# Mutating a minibinder against pyridoxal phosphate homeostasis protein

The target was pyridoxal phosphate homeostasis protein from Pseudomonadota.

Target sequence: MLLKISFQLINSKSVTTINLEENLLRVKKEIERCAVISGRDANSVKLITVSKTRSLEEVEAVVALGQSCLGENTVQDAMTKIPHFSSQDMEWHFIGHLQSKKAGKLPGYFQWIHSIDSIKLAKKLSSALSSHSKNSVLNCLIQVNVSDEATKSGLQLDEVETFLQEVLQYDLPCLRWRGLMTIGVRSNEEKTRHAFSQLRELQQACNKQFHLENFDQLSMGMSGDYCLAIEEGATMVRVGTSIFGERS

Starting minibinder: MMTPEERAVLDEYRAADARGEQPEWSNPAAIEDYPLGSPAEQKHEAFMRVRRRYLDSDGEPKPGV

The two are predicted to dock like this:
Amino acid sequence: MLLKISFQLINSKSVTTINLEENLLRVKKEIERCAVISGRDANSVKLITVSKTRSLEEVEAVVALGQSCLGENTVQDAMTKIPHFSSQDMEWHFIGHLQSKKAGKLPGYFQWIHSIDSIKLAKKLSSALSSHSKNSVLNCLIQVNVSDEATKSGLQLDEVETFLQEVLQYDLPCLRWRGLMTIGVRSNEEKTRHAFSQLRELQQACNKQFHLENFDQLSMGMSGDYCLAIEEGATMVRVGTSIFGERS
Amino acid sequence: MMTPEERAVLDEYRAADARGEQPEWSNPAAIEDYPLGSPAEQKHEAFMRVRRRYLDSDGEPKPGV
């Protein structure tokens, strides 16, 4: 009797919820541990819970567990979720590639974008935010490709200075330049650590050169490498699989 | 220039885009979602090669390509 009931709960919504709570606790504790062993404050790293492709029920479960910083890759997926939390104090991060033609879909729904890699996108976002409300604010990270992998998105390291100089010369209201984002090298710890170190050094150089206020974020590290990213100075990590489990 | 594999993933991307959709496998952040060597990873990698070589940041053909 009890084993059959437990088995059915394991194959139901209750199993998914139990796994989420255990996984989330494990991830949070590991983030804190990695920060402390790196000589950093235990609370110095923000967890962005990556909800792309997850059901509304799964998202509701992690929100009920106290997560209010969520990351989404596409507008279409995000819109199946964001409206259901409109009465709550949520922080939605756009972490996937955003086509310029979809910039008009972000105002009022997202507070962060991690994936800016073109002047055209920045201009379209600024225009869309201004049209929504002159008090609109979007926190912006510039995506940088610091790896040797030709298939990775983002500006090359040597393009970031010119990009930043140009966006600062334009009148781009409603955008706040908050830092940099990159994606590590899959299954290569040494190259990934080097990539993260290069991003940190670039951020420091940009701060020194342009005297930016609050250009202090490093979004780097995902399920496979977030502890490594924390060791190299990450301020935000983007974790999905370690919380929600593998996709089928 | 394009391989048949690369052309197929580009065509699928374009069809989805015409519907106002973006396939998850077309997103650069999706790489850790797929087992190494899986068909899904191969599709993702083929599209990333197409994107780098032939498309601008909006998914439109690069000038002179």

All structures and binding effects described here were computed with a model, not measured.

## Step 1: P28→A/P35→A/E41→L

With P28→A/P35→A/E41→L, the binder was predicted to hold the target about as firmly as the starting design, our first reference. Loop residue P28 had rested against target H97 and S153, whereas alanine only grazed S153 and I183. Position 35 stayed marginal, and L41 gave up a salt bridge to target R186, suggesting that this bridge was dispensable here. The mutations were not kept.

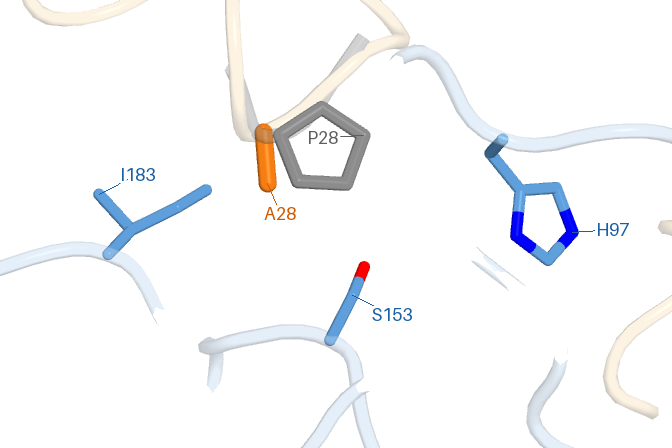
P28→A near target H97, S153 and I183, with the old side chain gray, the new one orange and target residues blue. Only one of the repeated predictions is pictured each time, with dashes for its possible hydrogen bonds; the discussion ignores those that don't recur across predictions.

## Step 2: Q22→H/L36→K

Q22→H/L36→K was predicted to harm binding relative to the reference. Both sites lay in loops: Q22 had leaned on target T74 and hydrogen-bonded through its backbone to Q76, while L36 lay against target R186. Lysine beside that arginine may have been repelled, but the variant could not be placed reliably.

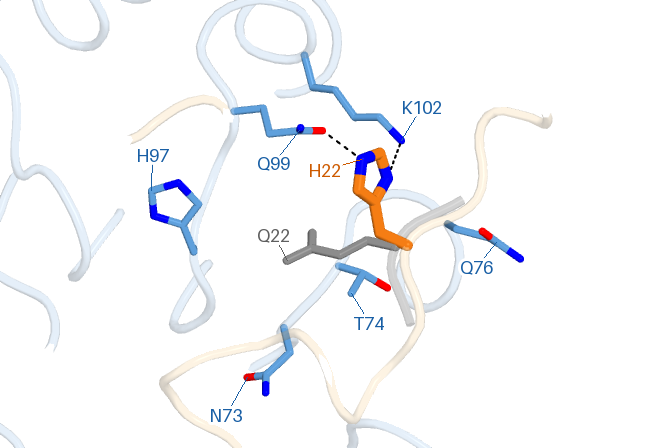
Q22→H near target N73, T74 and Q76.

## Step 3: D17→S/E24→L/D33→Y

The sequence containing D17→S/E24→L/D33→Y bound far more loosely than the reference in the model. Three acids had formed salt bridges with the target: D17 with K101, E24 with K52, and D33 with K52 and R247. No dependable complex emerged, plausibly because so much charge pairing disappeared at once.

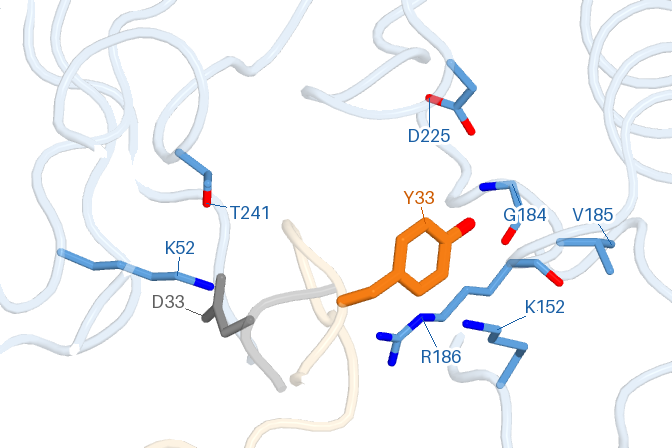
D33→Y overlaid on the reference pose, near target K52, R186 and T241.

## Step 4: R49→A/D58→L

The R49→A/D58→L variant was predicted to associate much less readily than the reference. R49, in helix 3, had only brushed target T151. Loop residue D58 had hydrogen-bonded to target S100 and paired with K120, neither of which a leucine side chain can do. That made D58 the likelier loss, although the new binding geometry was uncertain.

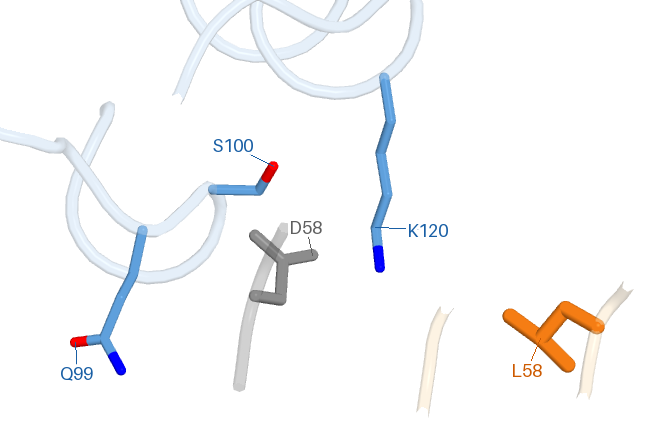
D58→L overlaid on the reference pose, beside target Q99, S100 and K120.

## Step 5: D33→A/R51→N

Weaker binding than the reference was expected for D33→A/R51→N. Alanine removed the helix 2 charge that had engaged target K52 and R247. In helix 3, asparagine was perhaps too short to reproduce R51's hydrogen bonds to target H97 and S153. The model offered no trustworthy arrangement in which to check this.

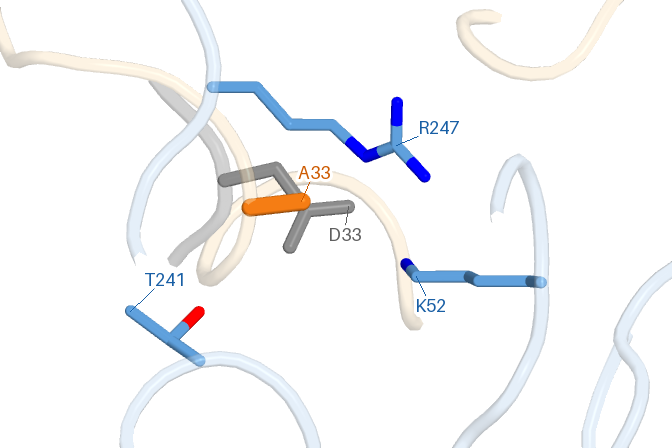
D33→A with target K52, T241 and R247.

## Step 6: Q22→M/E24→S

The prediction for Q22→M/E24→S pointed to a loss of affinity. These loop residues had covered target T53, N73, T74 and Q76, with E24 also pairing with target K52. Serine has neither glutamate's reach nor its charge, a possible explanation, though the variant's placement remained unresolved.

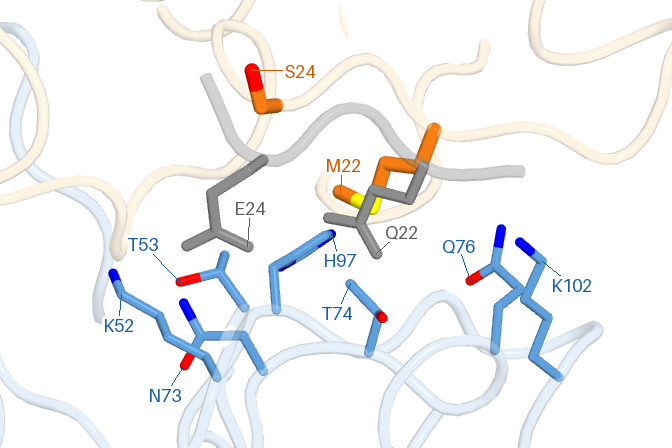
Q22→M/E24→S near target K52, T53, N73, T74 and Q76.

## Step 7: G20→E/L36→E/R49→Y

With G20→E/L36→E/R49→Y, the modelled binder held the target less firmly. Loop position 20 traded a backbone hydrogen bond to target K102 for a salt bridge to K105. E36 scarcely reached target R186, where leucine had packed, and position 49 remained peripheral. Binder E45 also gained a bridge to target K152, but the new charge pairs apparently did not repay the losses.

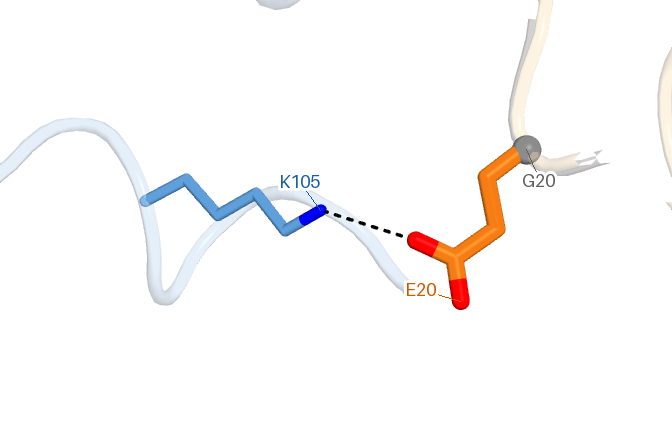
G20→E beside target K105.

## Step 8: D17→W/D33→Y

D17→W/D33→Y was computed to be detrimental to binding. Bulky aromatics replaced the acids in helices 1 and 2 that had paired with target K101, K52 and R247, and no reliable structure resulted. Every variant lacking D33 had fared poorly, consistent with a need for its charge, although it was never changed alone.

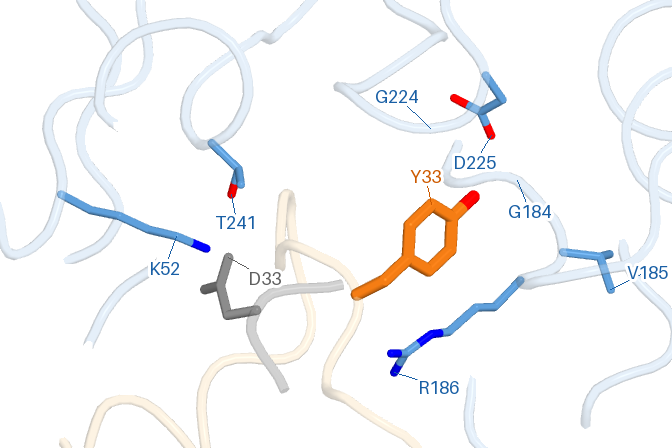
D33→Y superimposed on the reference pose, near target K52, G224 and D225.

## Step 9: E32→V/M48→T/D58→T

The sequence containing E32→V/M48→T/D58→T was predicted to bind far more loosely. E32 had touched target M222 and hydrogen-bonded to the G224 backbone, while M48 lay against target T151. Valine removed a possible repulsion from target D225, but threonine at 58 could not preserve the bridge to target K120. Without a credible complex, the cause stayed open.

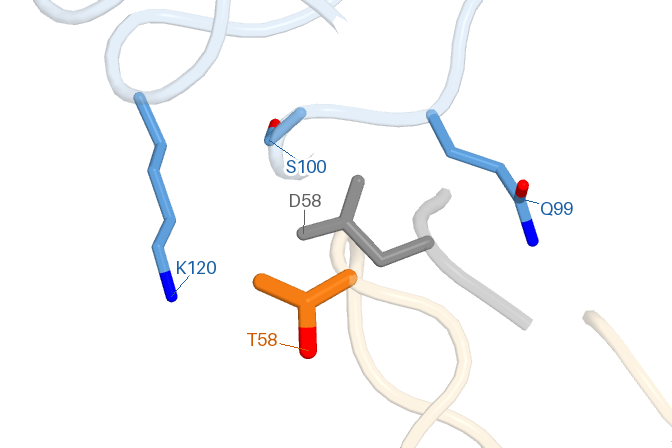
D58→T with target Q99, S100 and K120.

## Step 10: I31→Y/E41→D

The I31→Y/E41→D variant was predicted to associate much more readily, and it became the reference. In helix 2, I31 had offered only a backbone hydrogen bond to target R186. Tyrosine settled against target I183, R186 and M222 and hydrogen-bonded to the G184 backbone. A broad ring with a polar tip seems well suited to this mix of greasy side chains and exposed backbone.

In helix 3, the shorter D41 kept the bridge to target R186, and binder E45 joined it. Binder A29 gained contact with target M222, while E24 lost its bridge to target K52 and N27 lost some contacts. Tyrosine's packing is an attractive explanation, but the two mutations were not separated.

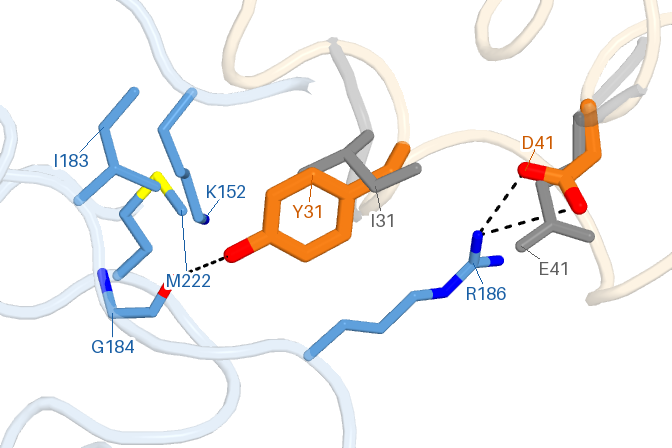
I31→Y/E41→D among target I183, G184, R186 and M222.

## Step 11: E32→L/E45→D/R51→K

E32→L/E45→D/R51→K was expected to bind more weakly than the new reference. L32 retained contact with target M222 and added R186, but binder Y31 lost its own M222 contact. D45 no longer bridged to target R186, and K51 lost arginine's hydrogen bonds to target H97 and S153. Both swaps preserved charge, suggesting that reach and shape mattered too.

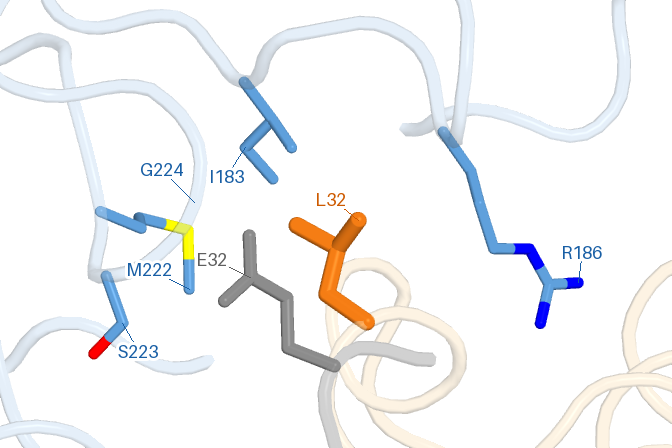
E32→L near target R186, M222 and S223.

## Step 12: R14→K/P28→D/K62→L

The prediction for R14→K/P28→D/K62→L pointed to an affinity gain, and all three mutations were carried into the reference. P28 had simply rested on target S153. Aspartate hydrogen-bonded to target Q143 and to both the side chain and backbone of S153, while fitting against K152 and I183.

Elsewhere, binder D58 gained contact with target Q99, and E60 paired with target K101. Positions 14 and 62 made no lasting target contact before or after, so D28 was the most plausible contributor, though it was not tested alone.

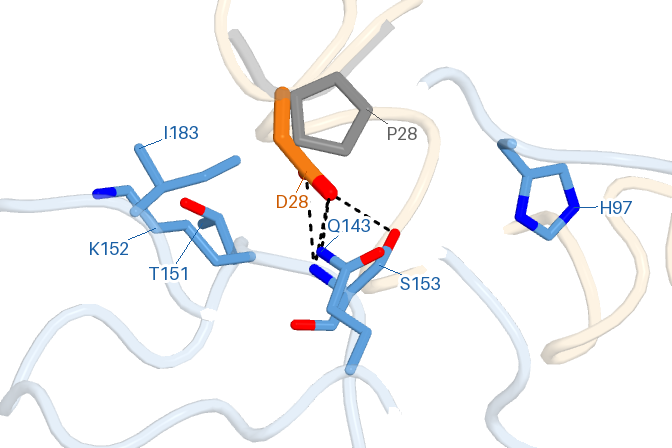
P28→D among target Q143, K152, S153 and I183.

## Step 13: D28→P/A29→F/D41→A

With D28→P/A29→F/D41→A, the binder was predicted to hold the target far less firmly than the updated reference. Restoring proline erased D28's hydrogen bonds. Binder positions 41 and 45 both lost their bridges to target R186, and Y31 lost its bond to target G184. In helix 2, F29 reached target I95, G96, M181, I183 and R238, but this extra packing apparently could not replace the polar contacts.

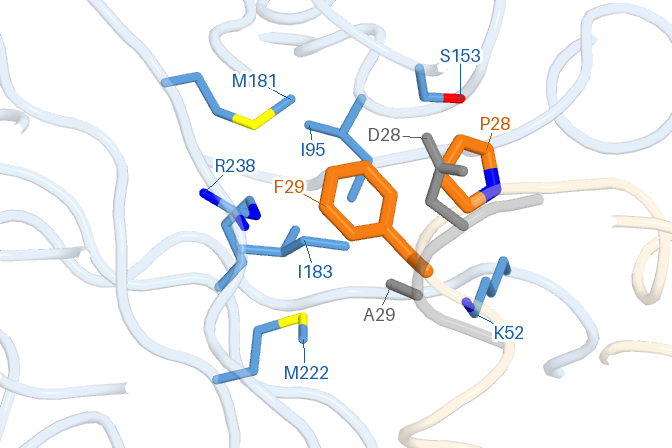
A29→F/D28→P near target I95, S153, M181, I183 and R238.

## Step 14: E21→F/D28→E/R51→I

E21→F/D28→E/R51→I was computed to be strongly detrimental to binding. F21 stayed against target Q76 and added a backbone hydrogen bond, but neither E28 nor I51 held a steady contact. The binder shifted, making some new polar contacts while losing those from A29 to target M222 and Y31 to target G184. Both D28 and R51 had bonded to target S153, so changing them together may have released that loop.

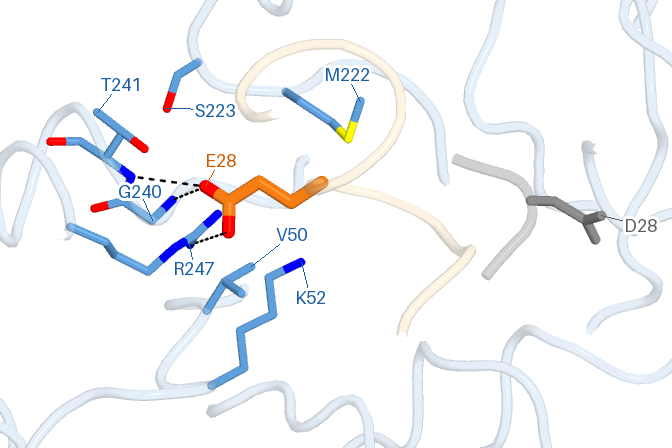
D28→E with the old binder overlaid on the new pose, near target K52, M222, S223 and T241.

## Step 15: D17→N/E24→N/D58→P

The sequence containing D17→N/E24→N/D58→P bound much more loosely in the model. Neutral asparagines could not sustain the salt bridges from D17 to target K101 and E24 to target K52. D58 had hydrogen-bonded to target H97 and S100, and proline both removes a polar side chain and constrains the backbone. Any of these might have mattered, as the variant had no convincing placement.

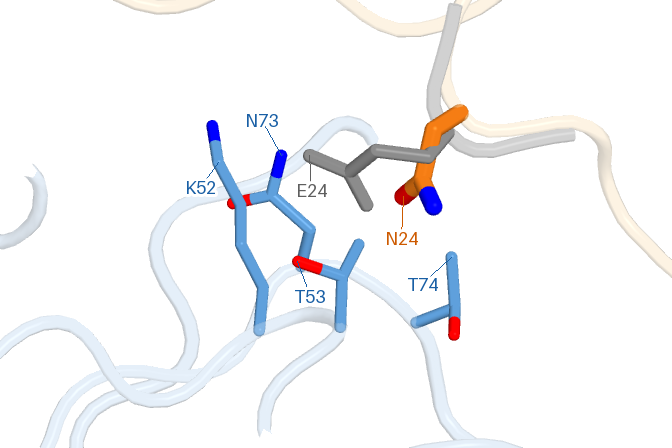
E24→N beside target K52, T53, N73 and T74.

## Step 16: R51→Y/G59→H

The R51→Y/G59→H variant was predicted to associate far less readily. R51 had hydrogen-bonded to target S153 and the T151 backbone, whereas tyrosine merely lay against T151. Loop residue H59 gained packing with target H97, but binder Y34 lost its backbone bond to target R186. As with earlier replacements, arginine's long, hydrogen-bonding side chain seemed hard to imitate, although losing a flexible glycine may also have hurt.

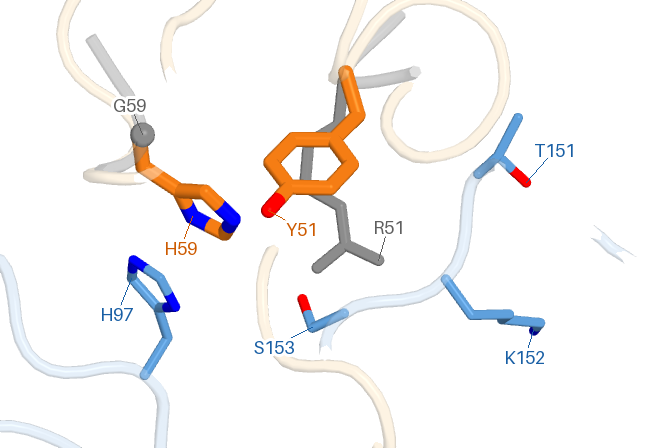
R51→Y/G59→H near target H97, T151, K152 and S153.

## Step 17: E24→N/A29→Q/E32→N

Weaker binding than the reference was expected for E24→N/A29→Q/E32→N. N24 kept contact with target T53 but lost K52 and N73, and N32 gave up glutamate's hold on target M222 and S223. Q29 added hydrogen bonds to target K52, I95 and R238, while binder Y34 and L36 lost contacts with target R186. The gains at 29 seemingly could not cover the losses around it.

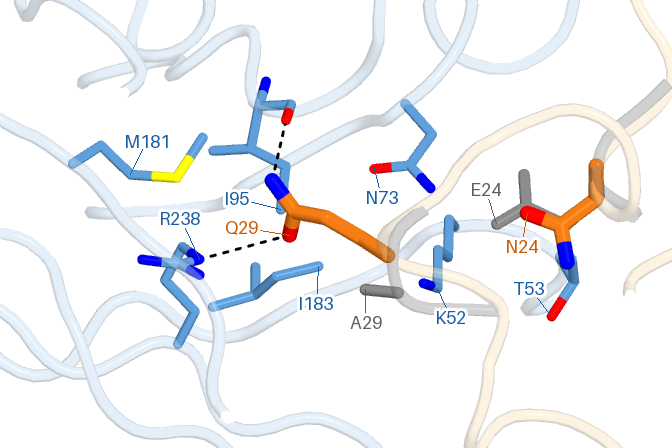
A29→Q/E24→N near target K52, T53, N73, I95 and R238.

## Step 18: Y13→L/E24→Y/R52→L

The prediction for Y13→L/E24→Y/R52→L signalled an affinity loss. Y13 had only skimmed target Q99, and leucine made no steady contact. Position 52 moved its packing from target A150 and T151 to T151 and K152. Y24 still lay against target K52 and T53 but lacked the K52 salt bridge and N73 hydrogen bond, perhaps the costliest change.

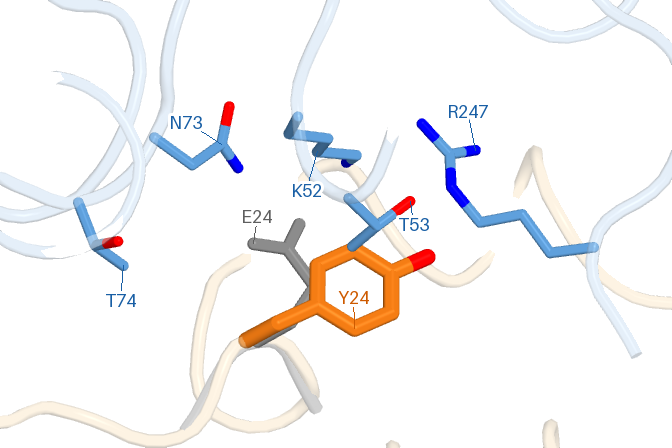
E24→Y beside target K52, T53 and N73.

## What this target wants from a binder

The best design came from step 12 and carried R14→K/P28→D/I31→Y/E41→D/K62→L. Its predicted binding was far better than the starting design's, and its interface was modelled with confidence.

Final sequence: MMTPEERAVLDEYKAADARGEQPEWSNDAAYEDYPLGSPADQKHEAFMRVRRRYLDSDGEPLPGV

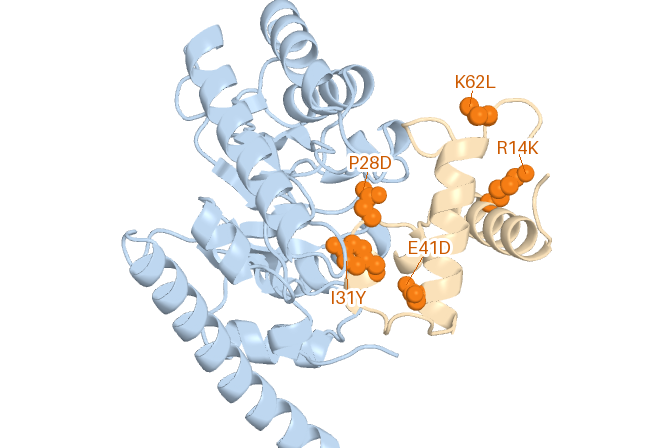
The final complex, with the target pale blue, the binder pale orange and side chains changed from the start as orange spheres.

Because mutations always came in groups, preferences at single positions are inferences. At the centre of the interface, the predictions favor tyrosine at binder position 31, against target I183, R186 and M222. They also favor a short acid at 28 and arginine at 51, both hydrogen-bonding to target S153.

Around that centre, they favor binder acids facing the target's basic residues: D17 and E60 at K101, E24 at K52, D33 at K52 and R247, and D41 and E45 at R186. Binder E32 and D58 add hydrogen bonds to target S223 and S100, respectively.

The predictions discourage neutral replacements at binder positions 17, 24, 33 and 58, and give no support to enlarging A29 or putting a charge at 36. Even swaps that preserve charge at 28, 45 and 51 deserve caution, since variants carrying them lost contacts and predicted affinity.